Reading a minibinder interface, one mutation at a time

An arginine, one of several along a helical face of the DUF6597 domain-containing protein from Actinomyces, sits in the middle of the site considered here. The binder has 70 residues and presents a sheet of strands to that face. Every structure and binding effect below is a computed prediction, and none has been measured.

Target sequence: MLTETSLGPGAVVWRSQNGAPTKVPADGCVDLIADSGAVWICGPQTRWLRSSATGDQGMLGLRLSAGTALRLLPDCLPELRDQSLSLDSVVSGPPNLRDLMLRAWGSAAPHAELAPLRPALDAPEPWSLLVSRAAAAGLRASEAARRLGCSDRTLRRRMLSTFGYGYATLLRIRRAERARALITVGTDLARARPRRAMPIRPICAGTSRAWWA

Starting binder: MSVRLIDNDDVELIEEEPDYVIFEVDDDVFGVRIDGNNVVEVAQLGKKYYVERVELDGDDLKIYLYDASE

Computed backbone of the complex, before any changes:
């Protein structure tokens, strides 16, 4: 069973219990995941990955847009791209983050346990919002740079420091999200639901089985 | 104007599930929904290509395009 609650403009708290392994599409977001007394960080996800099954105790996740994640973890996003690490291995962030996540994991009201994070969650980094809007509008990199009043080189540099990945990657992620929304997937609204992600090992991308002719 | 059959080397797979696939070819993103052995829906973002047809040949998805700029 999977549930989701918004916790701010770039933050979603989700819970998954007794779920099968699944493929998780790239969304460019960071997840903090509490499971069985451990807290993991899944850095900016730019490739799909395979999640682990969830058991009876379930897992709790906090999914963050890049601009929101930067507020909590200001110095580590570039190093964490497509990686899943123990939160204990990350040297930045609020000192109580691990304990807040673990309390939320054990709570029937995880949004209340995470309330101390709200000042950061309600104020995503402003430049990230502007560039996300350009990608959502489908602008190519040079036009986005022009709209943002910077050179292509500056856009590239700020994307890496702010998101942990490049603008072309953000644009591809947004286009894939729109394409997914256009195809009918029966009665399951999976593309609107939180994805499950559990750090079992670093993985770049699954092997494609499709041969395009 | 000519029809181009897209080679696997020209495709970037974005997402693959038993009942749909999302992939990118140059500037265009395609979503294809599959029901059994039939392609039932094709979505496209971008305007580089026109889709002539899409077919499923066993496990192979074949997409036939022509370049709208030519």
């Amino acid at each position: 069973m999977l549930t989701e609650t918004s916790l701010g403009p770039g933050a979603v708290v989700w819970r998954s219990q007794n779920g099968a392994p699944t493929k998780v599409p790239a969304d460019g977001c960071v997840d903090l995941i509490a499971d069985s007394g451990a807290v993991w960080i899944c850095g900016p996800q730019t490739r799909w990955l395979r999640s682990s099954a969830t058991g009876d105790q379930g897992m709790l996740g906090l999914r963050l847009s890049a601009g929101t994640a930067l507020r909590l973890l200001p110095d580590c996003l570039p190093e964490l791209r497509d990686q899943s690490l123990s939160l204990d291995s990350v040297v930045s962030g609020p000192p109580n983050l691990r304990d807040l996540m673990l309390r939320a994991w054990g709570s029937a009201a995880p949004h209340a346990e995470l309330a101390p994070l709200r000042p950061a969650l309600d104020a995503p980094e402003p430049w990230s919002l502007l560039v996300s809007r350009a990608a959502a509008a489908g602008l190519r990199a040079s036009e986005a740079a022009r709209r943002l009043g910077c050179s292509d080189r500056t856009l590239r540099r700020r994307m890496l420091s702010t998101f942990g990945y490049g603008y072309a990657t953000l644009l591809r992620i947004r286009r894939a999200e729109r394409a997914r929304a256009l195809i009918t997937v029966g009665t399951d609204l999976a593309r609107a639901r939180p994805r499950r992600a559990m750090p079992i090992r670093p993985i770049c991308a699954g092997t494609s089985r499709a041969w395009w002719a | 104007m000519s029809v181009r059959l897209i080679d696997n080397d020209d495709v970037e797979l974005i997402e693959e599930e038993p009942d749909y696939v999302i992939f990118e070819v140059d500037d265009d993103v395609f979503g294809v929904r599959i029901d059994g052995n039939n392609v039932v829906e094709v979505a496209q973002l971008g305007k580089k290509y026109y889709v002539e047809r899409v077919e499923l040949d066993g496990d192979d998805l074949k997409i036939y395009l022509y370049d709208a700029s030519e």

In the starting model, binder I14, I22, V29 and L45 lie against the target stretch from R172 to R180, while Y20, R33 and A43 cover target L182 and I183. Binder E15, E24 and D27 form salt bridges with target R180, R172 and R140, respectively. Each design mutates the baseline, meaning the best binder so far, and is compared with it. Mutations always refer to the binder.

1. Q: What does I6V+N8D+D28N+R33N do to the starting binder? A: It is expected to be a much weaker binder. Loop residues I6 and N8 have no lasting target contact, while on strand 4, D28 grazes target R175 and R33 rests against target I183. The variant has no reliable placement. Shortening R33 may cost useful contact, but the four mutations cannot be separated.

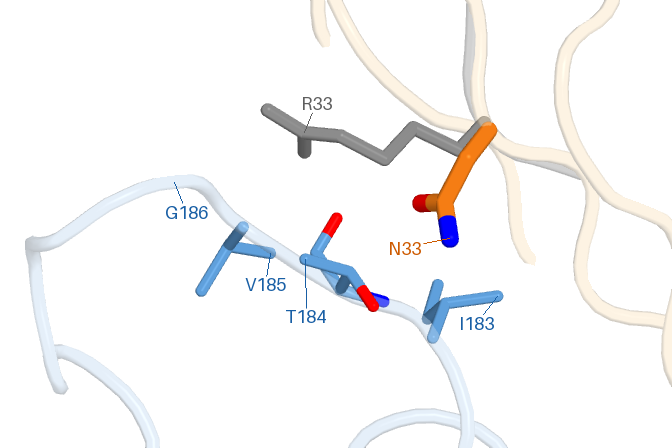
R33N, overlaid on the earlier pose near target I183, T184, V185 and G186, with the old side chain gray, the new one orange and target residues blue. Here and below, any dashes link polar atoms that lie close in one sampled model; the text follows the consensus of the predictions, so the two can differ.

2. Q: How does L45W, on strand 5, fare? A: It is predicted to be strongly deleterious. Leucine nestles against target R175, R178 and A179, and with tryptophan the binding arrangement becomes uncertain. Arginine stems can cradle a hydrophobic side chain, but a large, rigid indole probably exceeds the room here.

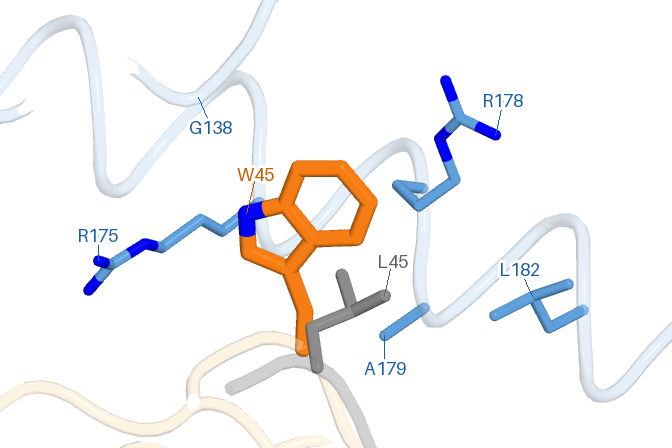
L45W with target G138, R175, R178, A179 and L182.

3. Q: What about A43N, on the same strand? A: This is computed to be highly unfavorable. The alanine methyl touches target L182, whereas the asparagine variant finds no convincing fit. A larger, polar amide likely suits this close, nonpolar contact poorly.

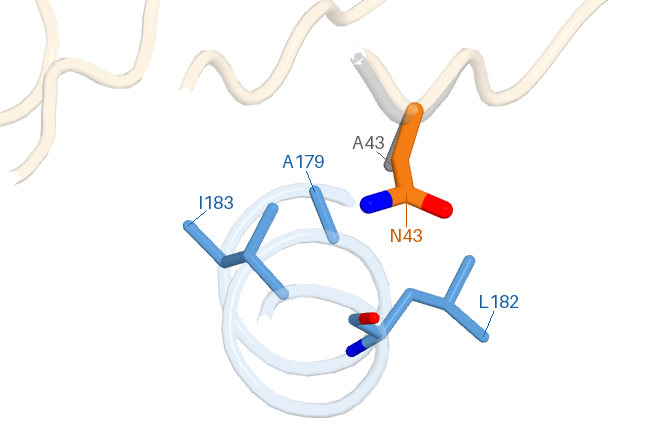
A43N, overlaid on the earlier pose beside target A179, L182 and I183.

4. Q: What follows from E12M+E15D+E24R+E41K? A: The combination is expected to reduce affinity sharply, and the complex cannot be modelled with confidence. Binder E15 contacts target P25 and pairs with R180, and binder E24 pairs with target R172. E12 only brushes target R172, as E41 does L182 and I183. Removing three negative charges and adding two positive ones plausibly disfavors an arginine-rich face, though no single mutation can be blamed.

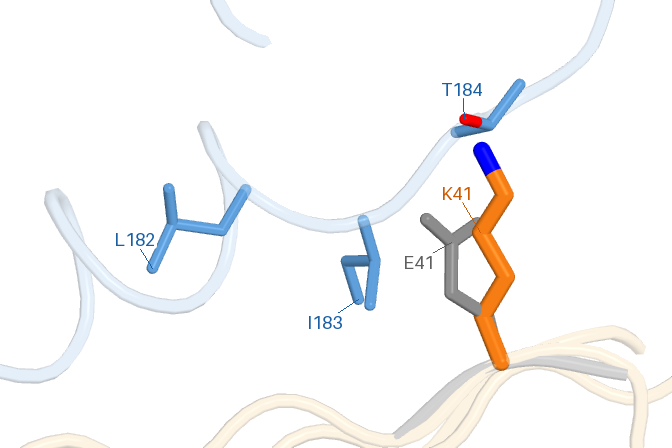
E41K, overlaid on the earlier pose near target L182, I183 and T184.

5. Q: What is the effect of the loop mutation N8G? A: The design is expected to be a stronger binder and becomes the baseline. Neither residue holds a steady contact with the target, although the binder shifts position. Glycine allows backbone angles that other residues resist and may ease the loop, but the contacts do not explain the gain.

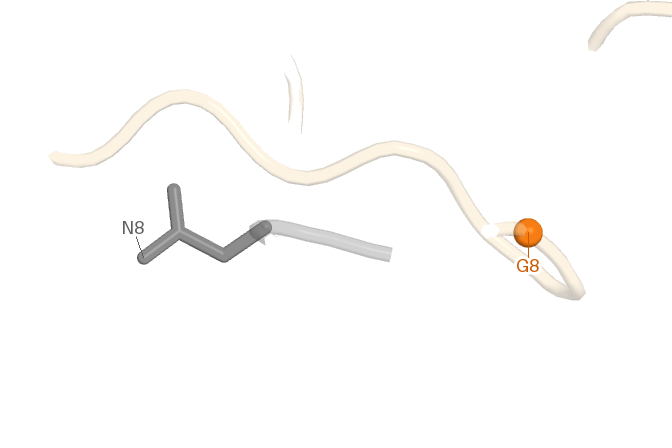
N8G, with the old binder overlaid on the new pose and no target residue close enough to draw.

6. Q: How does K47D, in another loop, compare? A: It is predicted to be markedly deleterious. Lysine has no persistent partner, whereas aspartate forms a salt bridge with target R140. The binder also moves, bringing its Y20 against target T184. These added contacts do not account for the loss, so a new salt bridge alone is a poor guide to the outcome.

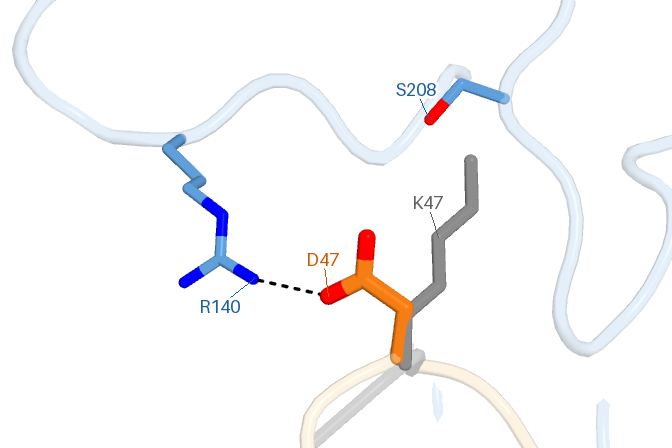
K47D with target R140 and S208.

7. Q: What happens with E17P, on strand 2? A: A far weaker binder is expected, with no dependable pose. The glutamate only skims target K23 and W48. Proline lacks a backbone NH and restricts the chain, so distortion of the strand is a plausible cause.

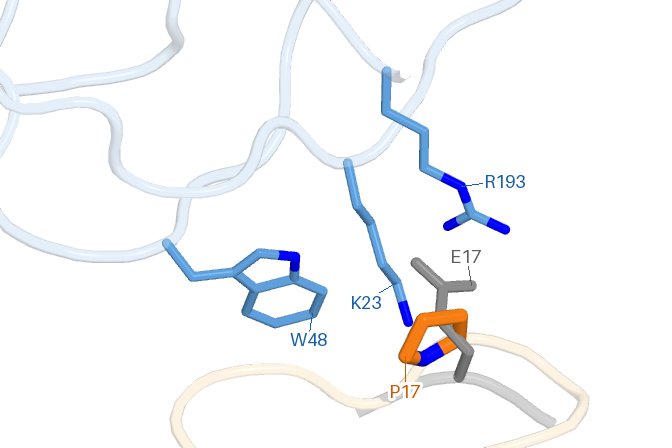
E17P, overlaid on the earlier pose near target K23, W48 and R193.

8. Q: And I22Q, on strand 3? A: This mutation is computed to be very unfavorable. Isoleucine lies against target A176, A179 and R180, and glutamine leaves the placement unresolved. The two alanines offer no side-chain hydrogen bonds, so an amide here probably gives up water without compensation.

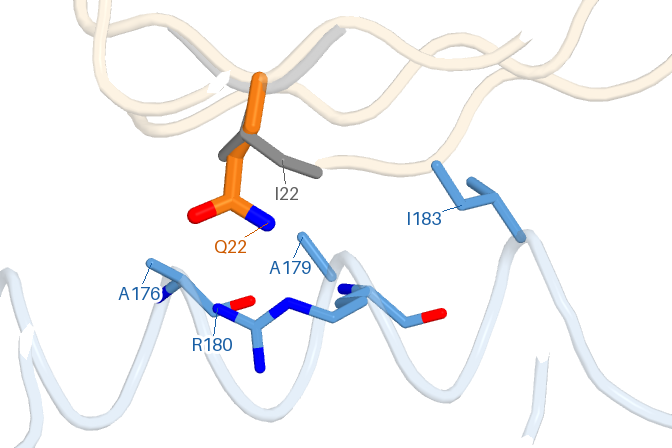
I22Q, overlaid on the earlier pose among target A176, A179, R180 and I183.

9. Q: What does the loop mutation D27E bring? A: It is expected to enhance affinity and joins N8G in the baseline. Both residues make a backbone hydrogen bond to target R175, so the contacts show no clear cause. Glutamate keeps the charge and reaches farther, which may help near target R140, a salt-bridge partner of D27 in the starting model.

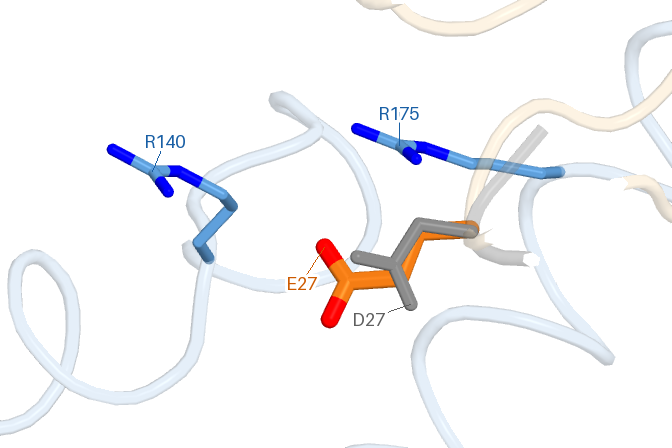
D27E with target R140 and R175.

10. Q: How does R4E, on strand 1, turn out? A: It is predicted to be neutral and is not retained. Position 4 has no sustained target contact with either charge. Elsewhere, binder E17 gains a salt bridge with target R193, without evident benefit.

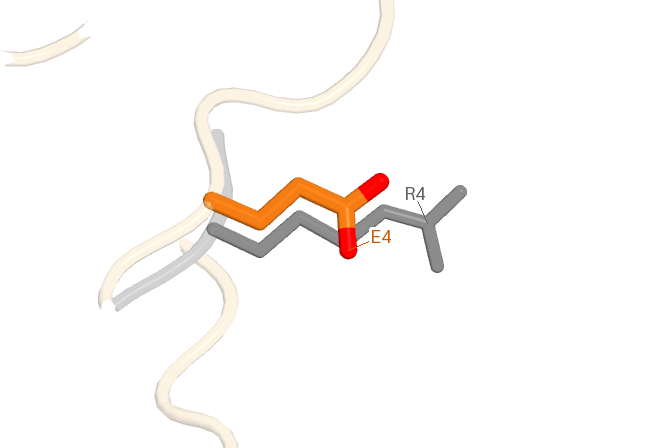
R4E, with no target residue close enough to draw.

11. Q: What comes of V32Y, on strand 4? A: It is expected to reduce affinity greatly. Tyrosine, like valine, only grazes target I183, but the binder repositions. Binder I22 gains contact with I183, and V42 with target L182 and I183. Meanwhile, binder R33 and E41 lose I183, and Y20 loses target R180. The bulky ring may disturb the sheet's fit while adding little contact itself.

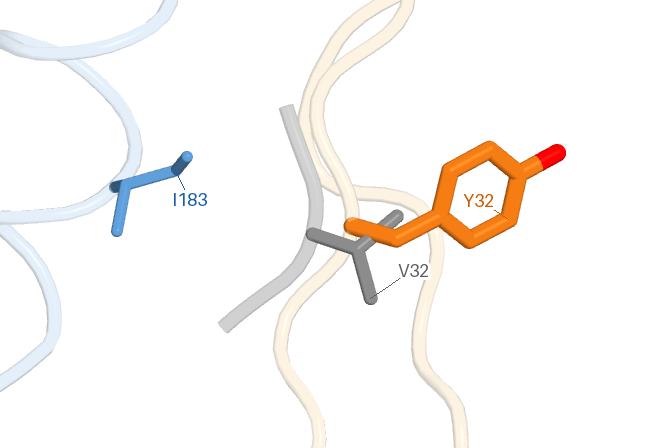
V32Y beside target I183.

12. Q: How does I14M+E15R+R33Q+A43D perform? A: It is computed to be strongly unfavorable, and no trustworthy pose emerges. In the baseline, I14 meets target R172 and A176, and E15 lightly touches target P25, W48 and R180. R33 leans on target I183 and hydrogen bonds to its backbone, while A43 meets target L182. A43D echoes the polar substitution in design 3, and E15R risks repelling R180, but their separate effects are unknown.

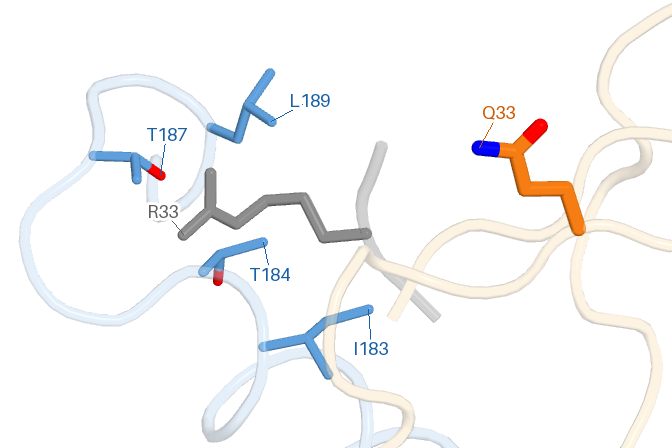
R33Q, overlaid on the earlier pose near target I183, T184, T187 and L189.

13. Q: What about I6V+D7N+K47D+S69N, all in loops? A: The set is predicted to be beneficial, and all four enter the baseline. Positions 6, 7 and 69 lack steady target contacts before and after, while D47 again pairs with target R140. Binder V29 gains target A176, and binder D19 loses target L189. Given design 6, the salt bridge cannot simply take the credit. The effect of K47D may depend on its companions or on the earlier D27E.

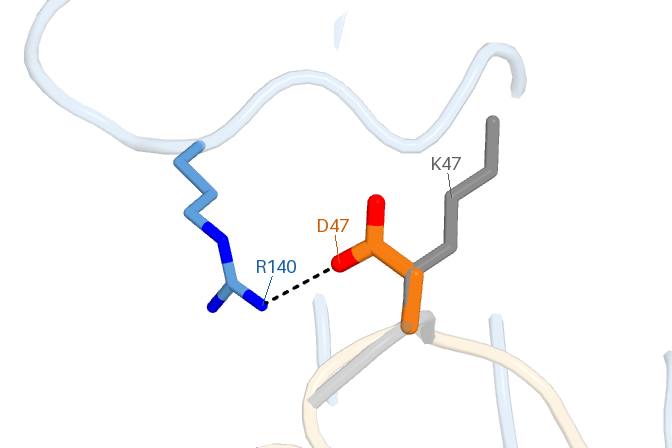
K47D and target R140, with the old binder overlaid on the new pose.

14. Q: What does the neighboring mutation K48N do? A: Predicted affinity is essentially unchanged, so the baseline stands. Lysine brushes target R140, whereas asparagine hydrogen bonds to it as the binder shifts. With binder D47 already paired to that arginine in the baseline, another partner may add little.

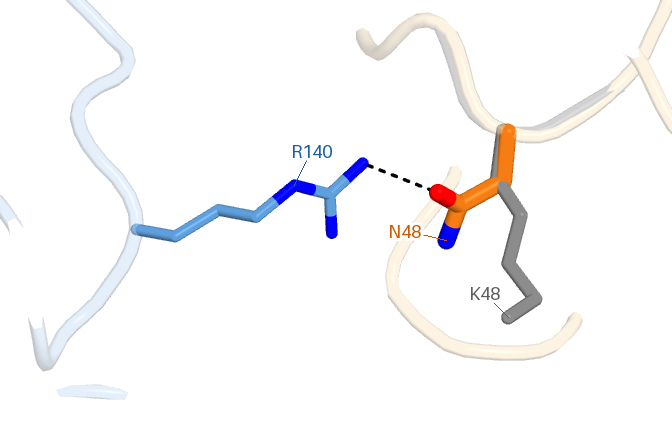
K48N and target R140, with the old binder overlaid on the new pose.

15. Q: Where does E12P+R33Y+V39I+Y50Q lead? A: It is expected to be a considerably weaker binder, with an uncertain placement. E12 skims target R172, while V39 and Y50 have no regular target partner. Replacing R33 removes the side chain that hydrogen bonds to the backbone of target I183, and proline could disrupt strand 2. Either might contribute, but neither is tested alone.

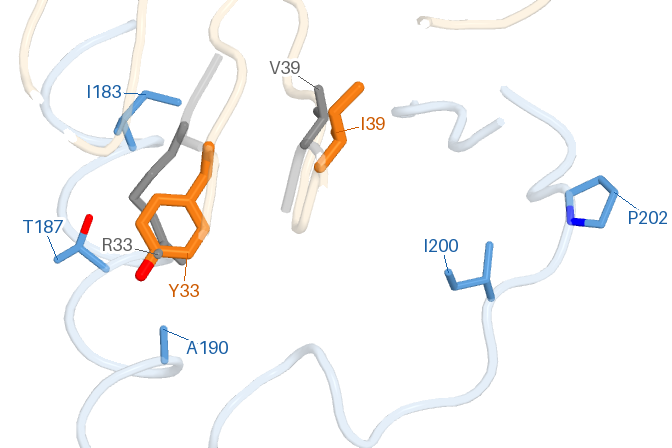
R33Y+V39I with target I183, T187, A190, I200 and P202.

16. Q: What is the result of L13V, on strand 2? A: It is computed to be neutral and is left out. Neither side chain engages the target consistently, and valine is a hydrophobic residue well suited to strands, which may explain the tolerance.

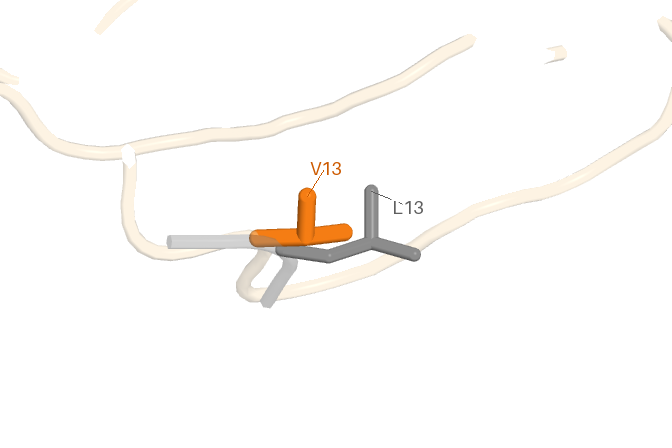
L13V, with no target residue near enough to show.

17. Q: How does V29M, on strand 4, compare? A: It is predicted to be severely deleterious. Methionine keeps valine's contacts with target R175 and A176 and also reaches R172, but the binder moves. Binder D19 and R33 gain target L189, and binder E24 gains a salt bridge with R175. However, E24 stops resting against R172, binder I14 loses A176, and binder D47 loses its bridge to target R140. The longer side chain appears to push its neighbors out of register.

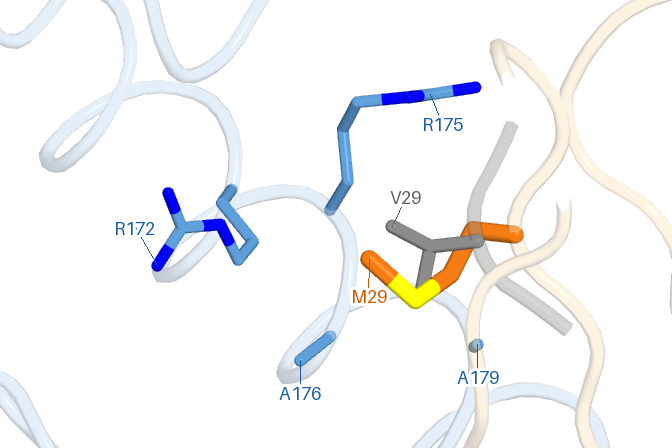
V29M with target R172, R175, A176 and A179.

The best binder overall is design 13, carrying I6V+D7N+N8G+D27E+K47D+S69N. It is expected to be a much stronger binder than the start, and its interface is modelled with confidence.

Final binder: MSVRLVNGDDVELIEEEPDYVIFEVDEDVFGVRIDGNNVVEVAQLGDKYYVERVELDGDDLKIYLYDANE

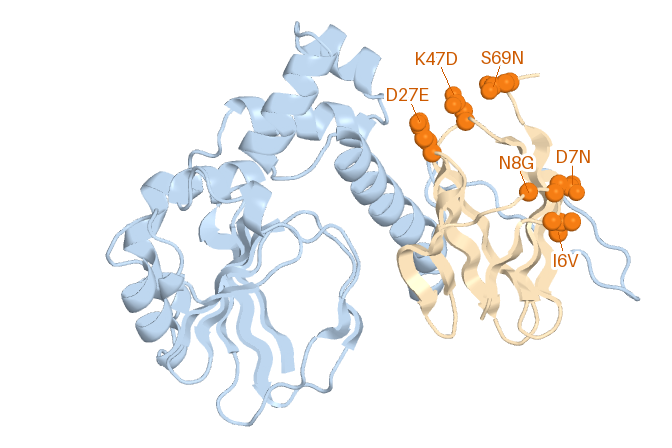
The final complex, with the target pale blue, the binder pale orange and side chains that differ from the start as orange spheres.

The predictions favor a snug, nonpolar center on the binder: I14, I22, V29, A43 and L45 against target A176, A179, L182 and the nearby arginine stems. Binder Y20, R33 and E41 cover target I183, with R33 also bonding to its backbone, and binder E16 makes a backbone hydrogen bond to target K23. Around this center, the favored design places acids opposite target arginines: E15 at R180, E24 at R172, and both E27 and D47 at R140. Much of that pattern is inferred from the modelled contacts, and D47 appears in an improvement only with other mutations. Glycine is favored at binder position 8, away from the interface.

The predictions argue against polar side chains at binder positions 22 and 43, added bulk at 29, 32 and 45, and proline in strand 2. Less certainly, they disfavor positive charges facing the arginines. Above all, they favor preserving the central fit over collecting extra contacts.